Student: The target is a DUF2059 domain-containing protein from an unclassified Massilia, possibly just one domain of it, and the binder is a nanobody.

Target: MLREIAIAAVARATSYGITDASAQHLFAGLMMTVSPSFDDHAMVKAYLTNPNVPQAERLSQMIAQLPDQTWEQIVRTKRYDALFELEPGQVGGLS

Starting nanobody: QVQLQESGGGLVEAGGSLRLSCLGSGLTLIYYKMGWFRQAPGKEREFVASISRDGSSTNYADSVKGRFTISRDNAKNTVYLQMSSLKPEDTAVYYCAGALRSVYVVWGQGTQVTVSS

Computed backbone of the complex, before any changes:
């Protein structure tokens, strides 16, 4: 589980251009503490892709600036994501 | 998954002291405001103390002011709760928690503190 989250965090952070090791560790921390899909939120994506902020600082800036309401929304989305992870229909769904 | 690990709980006589520790495992605690909460049997979880990311600001519940001290050692990725002058009313499971701004997003499993008279 922790190894899988770390691998996913590195891959996903890298897809945003975030290659700093400390930033990737923080990305993994947010996946574990907030939501495995926290970066699906549009405001989060805006911070992660901001070309005017060095890639190593984007997550720290986001943590400092995202309002409580947005954090609450992201945590609520985590609950829905967990429910969908158990969704059936993988087998026989295509013809 | 346990990302916060509390330790230091146990049985202590009234008037005694305990120090609780909270270690971040796989988490870098410097990015989080840290807090301690407690829950006695049959009661709701209640706030005990919090400490800012850099340790410069602390806050305490009125019931523990002057008796409990929260601290952090970011180099050791650890938060502490020093408890003194313990009362039977302090008996509870104590939880370490981390917050982003005012939203607590990560919780430990808790450590039991029992204060006997």
């Amino acid at each position: 589980m922790l190894r899988e989250i770390a691998i996913a965090a590195v891959a996903r952070a890298t897809s945003y251009g975030i290659t700093d090791a400390s930033a990737q560790h923080l990305f993994a921390g947010l996946m574990m503490t907030v939501s495995p899909s926290f970066d699906d939120h549009a405001m989060v994506k805006a911070y992660l892709t901001n070309p005017n902020v060095p890639q190593a600082e984007r997550l720290s800036q986001m943590i400092a600036q995202l309002p409580d309401q947005t954090w609450e929304q992201i945590v609520r989305t985590k609950r829905y994501d967990a429910l969908f992870e158990l969704e059936p229909g993988q087998v026989g769904g295509l013809s | 998954q346990v990302q916060l690990q509390e330790s230091g709980g146990g049985l202590v006589e009234a008037g005694g002291s305990l120090r609780l520790s909270c270690l971040g495992s796989g988490l870098t605690l410097i990015y989080y405001k840290m807090g301690w909460f407690r829950q006695a049997p049959g009661k709701e979880r209640e706030f005990v103390a919090s400490i800012s990311r850099d340790g410069s600001s602390t806050n305490y519940a009125d019931s523990v002011k002057g008796r409990f001290t929260i601290s952090r050692d970011n180099a050791k990725n650890t938060v502490y709760l020093q408890m003194s002058s313990l009362k039977p009313e302090d008996t509870a499971v104590y939880y370490c928690a981390g917050a982003l701004r005012s939203v607590y997003v990560v919780w430990g499993q808790g450590t039991q503190v029992t204060v006997s008279s």

Where does it sit?

Tutor: On a mostly helical surface. Its CDR1 loop meets the target from H25 to T33, while CDR3 reaches T33, V34 and the stretch from I63 to E72. Numbering is sequential along each chain, with no antibody scheme. The structures are modeled, so read every effect on binding as a prediction.

Student: What does Y32→S in CDR1 do?

Tutor: Predicted binding is reduced. The tyrosine hydrogen-bonds to target T33. Serine keeps a hydroxyl but may be too short to reach, though the mutant's pose is uncertain.

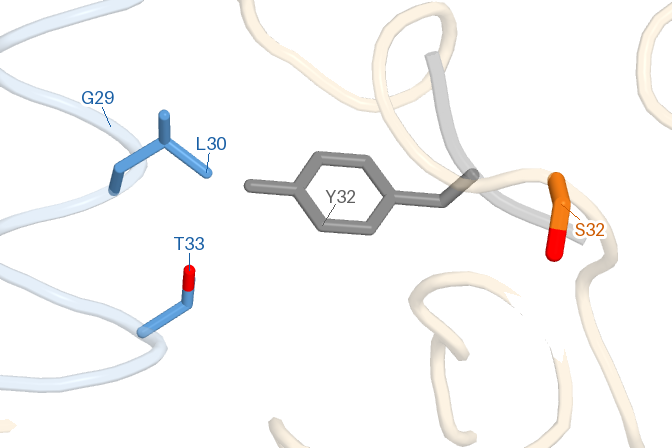
Y32→S overlaid on the earlier pose near target G29, L30 and T33, with the old side chain gray, the new one orange and target residues blue. Each close-up shows one of several predicted models, with close polar atoms joined by dashes; the discussion ignores those that don't recur across predictions.

Student: And L100→M, in CDR3?

Tutor: That gives a large predicted loss. Leucine rests against target I63 and W71. Methionine is also hydrophobic, but yields no reliable pose, so leucine's branched shape may matter.

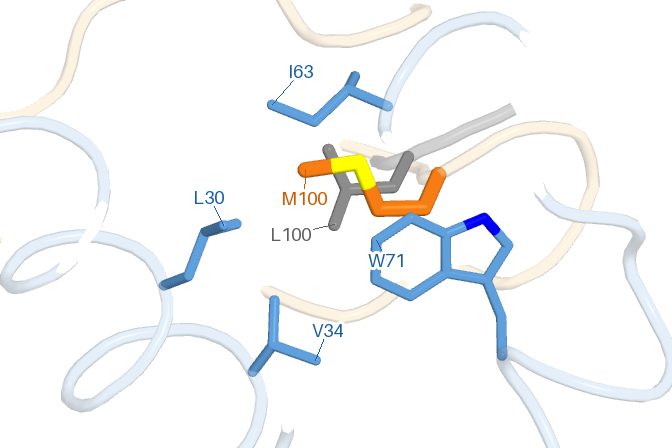
L100→M beside target L30, V34, I63 and W71.

Student: How about L100→T?

Tutor: The predicted effect is strongly negative, again with an uncertain pose. Threonine is shorter and more polar, and probably cannot cover I63 and W71 as leucine does.

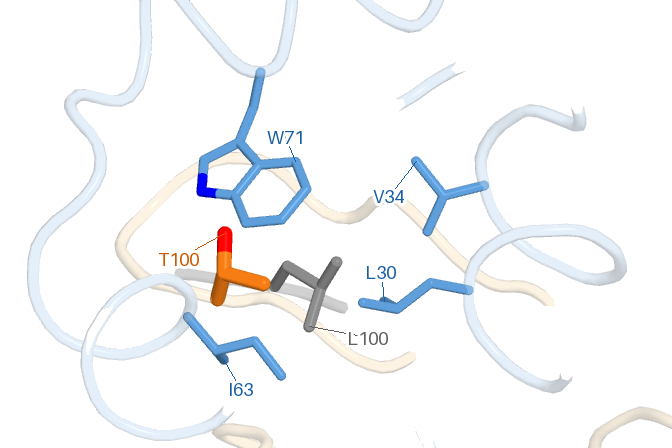
L100→T with target L30, V34, I63 and W71.

Student: What about L100→W together with S102→Q?

Tutor: The pair is predicted to diminish binding sharply. Tryptophan might crowd leucine's place, and glutamine might disturb serine's backbone and side-chain hydrogen bonds to target D68. With no dependable pose and both changed at once, neither can be singled out.

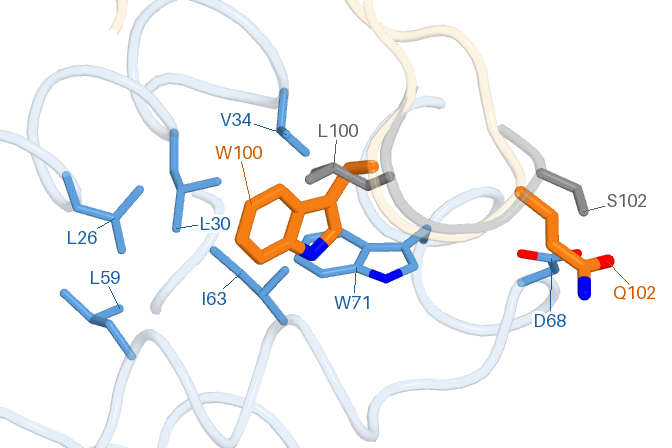
L100→W and S102→Q overlaid on the earlier pose, near target I63, D68 and W71.

Student: What happens with V106→Y?

Tutor: Predicted binding is greatly reduced. This CDR3 valine lies against target T33. A ring may not fit there, but the model cannot place the mutant with confidence.

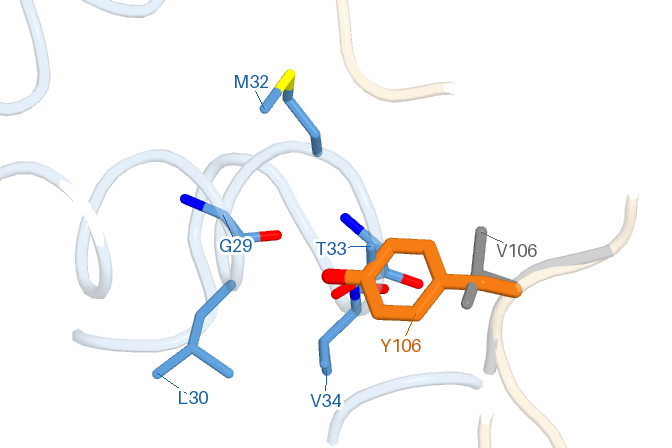
V106→Y overlaid on the earlier pose, by target M32, T33 and V34.

Student: And L27→H, back in CDR1?

Tutor: It brings a predicted loss. Leucine covers target G29 and T33, and glycine leaves an exposed patch of helix that suits a nonpolar partner. Histidine may be too polar, although its placement is unclear.

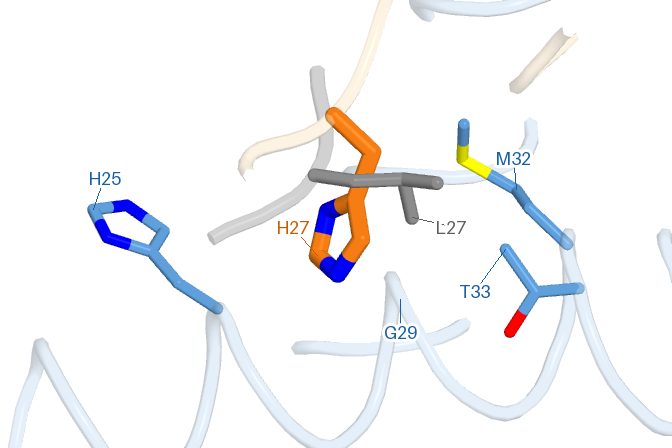
L27→H near target H25, G29, M32 and T33.

Student: What does R101→L do in CDR3?

Tutor: It is predicted to diminish binding greatly, and leaves the pose unsettled. Arginine hydrogen-bonds to the backbone of target A64 and L66 and lies along P67 and D68. Leucine's side chain cannot make those bonds, which probably removes an anchor.

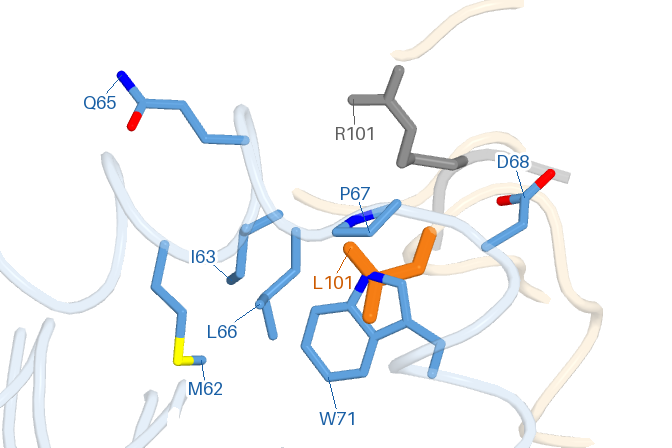
R101→L overlaid on the earlier pose, beside target L66, P67 and D68.

Student: And V105→Y, further along that loop?

Tutor: A large predicted loss follows. Valine nestles against target T33 and V34. Tyrosine has no trustworthy pose, and may simply be too big.

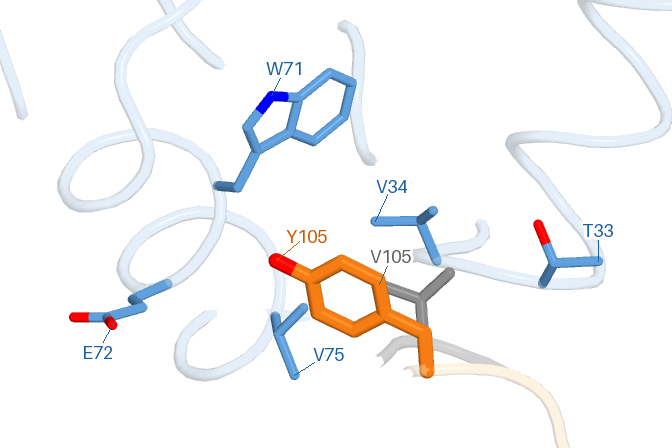
V105→Y among target T33, V34, W71, E72 and V75.

Student: What about V105→L?

Tutor: The predicted effect is strongly negative too, with the pose again in doubt. Leucine keeps the nonpolar character, so both mutations suggest that the space by T33 and V34 fits only a compact side chain.

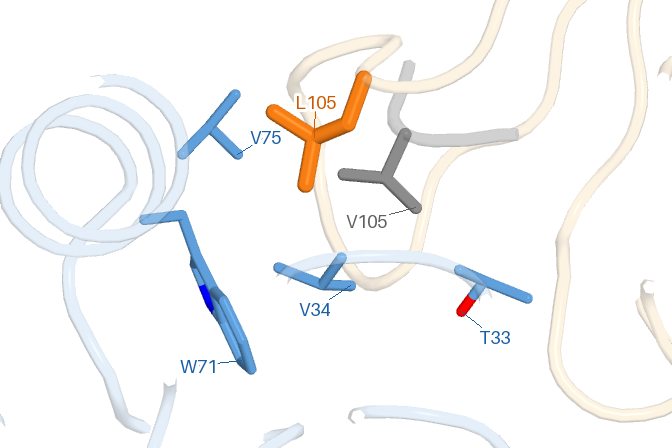
V105→L with target T33, V34, W71 and V75.

Student: How does S102→D fare on its own?

Tutor: Predicted binding is essentially unchanged, so serine stays. Aspartate keeps the backbone hydrogen bond to target D68, but loses the side-chain one and brings like charges together. Meanwhile binder R101 gains a salt bridge to D68 and loses its bond to the target's L66 backbone. These changes may roughly cancel.

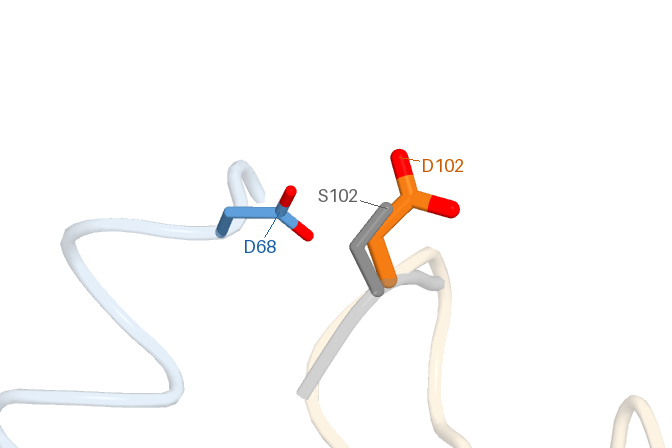
S102→D next to target D68.

Student: And V106→H?

Tutor: Predicted binding is much reduced. No convincing pose emerges to replace valine's contact with target T33. As with tyrosine, a ring may be a poor fit.

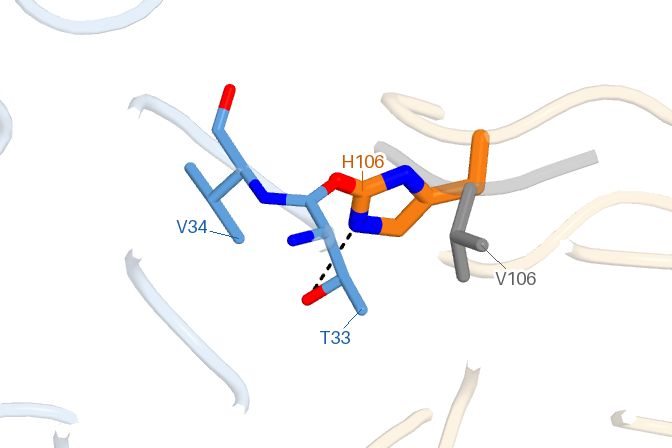
V106→H near target T33 and V34.

Student: What about G26→F in CDR1?

Tutor: That is a large predicted gain, and it becomes the best design so far. Glycine only grazes target H25 and M32. Phenylalanine packs against L2, H25, A28 and M32, and its backbone hydrogen-bonds to H25. The ring probably buries nonpolar surface that glycine leaves uncovered.

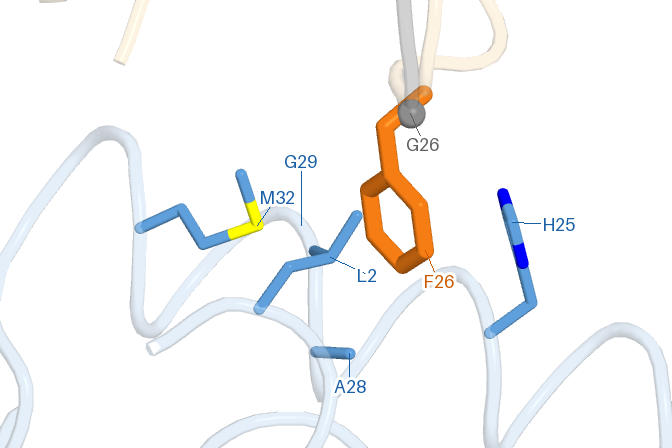
G26→F among target L2, H25, A28, G29 and M32.

Student: On top of that, what do L27→F and Y31→W do?

Tutor: Together they are predicted to boost binding, and both carry forward. In CDR1, F27 keeps leucine's contact with target T33 but not G29. Y31 touches target L26, whereas the larger W31 also reaches S60 and I63.

Elsewhere, the binder's framework Q3 gains a hydrogen bond to the target's M32 backbone, and binder Y32 now packs against T33. Binder F26 loses its contacts with H25 and A28. Tryptophan's wider reach may help, but this step cannot divide the credit.

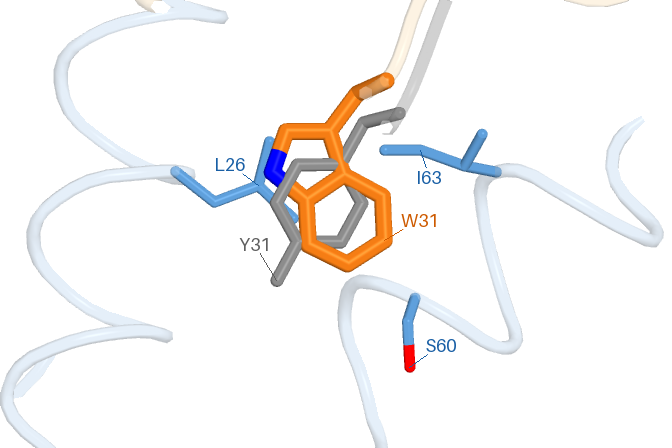
Y31→W with target L26, S60 and I63.

Student: And S102→G on that design?

Tutor: The predicted effect is negative, so serine stays. By now serine holds target D68 only through its backbone, and glycine does the same, but binder R101 loses contact with target P67. Since aspartate is tolerated earlier, glycine's flexibility may be the problem.

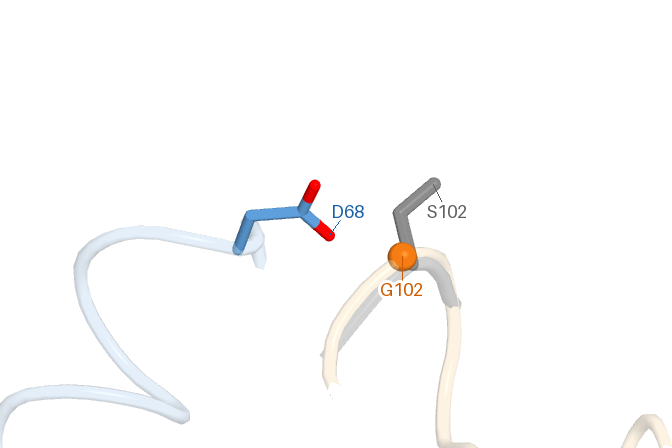
S102→G beside target D68.

Student: What does F26→P do?

Tutor: Predicted binding is reduced, and phenylalanine is kept. Proline still touches target M32 but loses L2, suggesting that this position needs enough reach to span both.

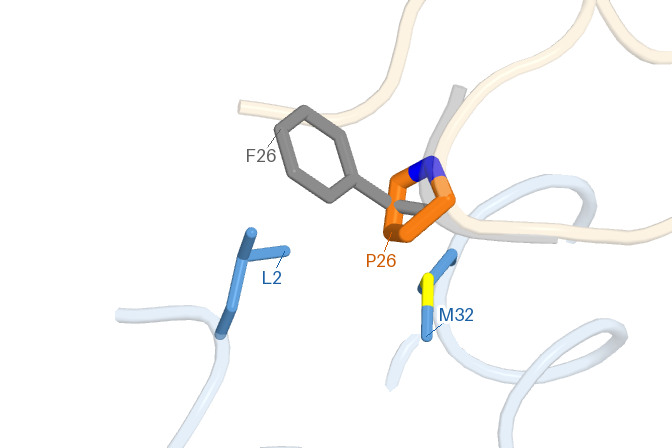
F26→P with target L2 and M32.

Student: How about T28→D in CDR1?

Tutor: Predicted binding is improved, making this the best design so far. Threonine hydrogen-bonds to target H25 in the starting design, but by this step has no consistent contact. Aspartate only brushes H25. An acid could suit a nearby histidine, but so faint a contact doesn't explain the gain.

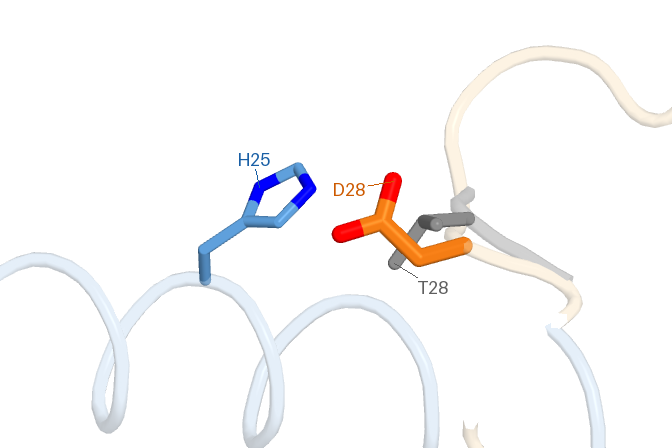
T28→D near target H25.

Student: And V106→I?

Tutor: It produces a large predicted loss, so valine stays. Isoleucine still meets target T33, and binder V2 gains contact with target M32, but binder Q3 and F26 both lose their hold on M32. Even one extra carbon seems to shift the binder, consistent with tyrosine and histidine being too large here.

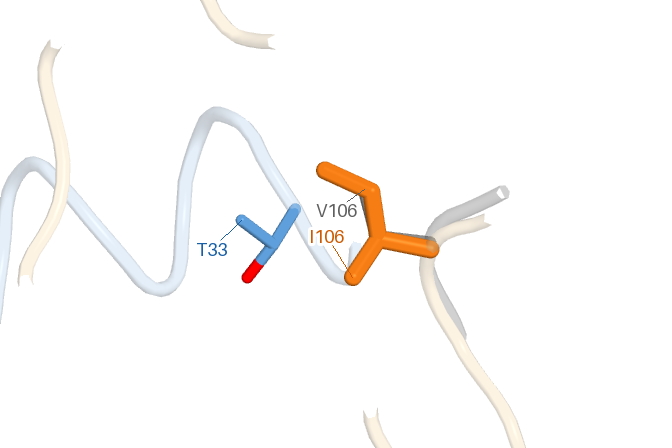
V106→I against target T33.

Student: So which design is best overall?

Tutor: The one with G26→F, L27→F, T28→D and Y31→W. Its predicted binding is greatly improved over the start, and its interface is modeled with confidence.

Final nanobody: QVQLQESGGGLVEAGGSLRLSCLGSFFDLIWYKMGWFRQAPGKEREFVASISRDGSSTNYADSVKGRFTISRDNAKNTVYLQMSSLKPEDTAVYYCAGALRSVYVVWGQGTQVTVSS

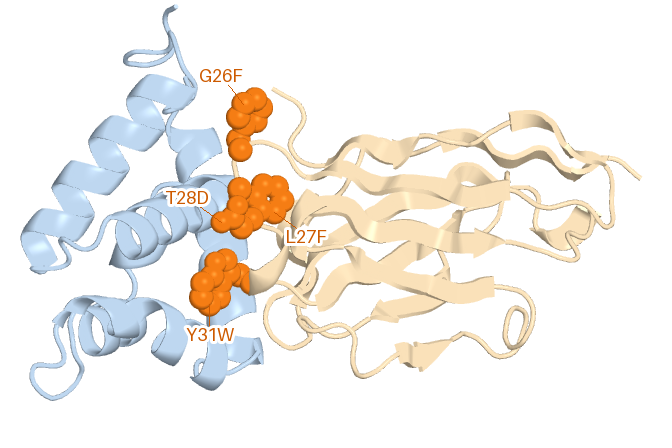
The whole final complex, with the target pale blue, the binder pale orange and side chains that differ from the start as orange spheres.

Student: What does this target want from a binder?

Tutor: In CDR1, the predictions favor aromatic side chains: F26 across target L2 and M32, Y32 hydrogen-bonding to T33, and, as a pair, F27 on T33 with W31 on L26, S60 and I63. They also prefer aspartate at 28, for unclear reasons. Framework Q3 adds a bond to the target's M32 backbone.

In CDR3, they favor the original fit. L100 sits on target W71, R101 bonds to the backbone from A64 to L66, and the S102 backbone holds D68. V103, never varied, lies against D68, W71 and E72, while compact V105 and V106 cover the patch at T33 and V34.

They disfavor anything larger than valine at binder positions 105 and 106, methionine or threonine at 100, leucine at 101 and glycine at 102. In CDR1, they argue against glycine or proline at 26, histidine at 27 and serine at 32.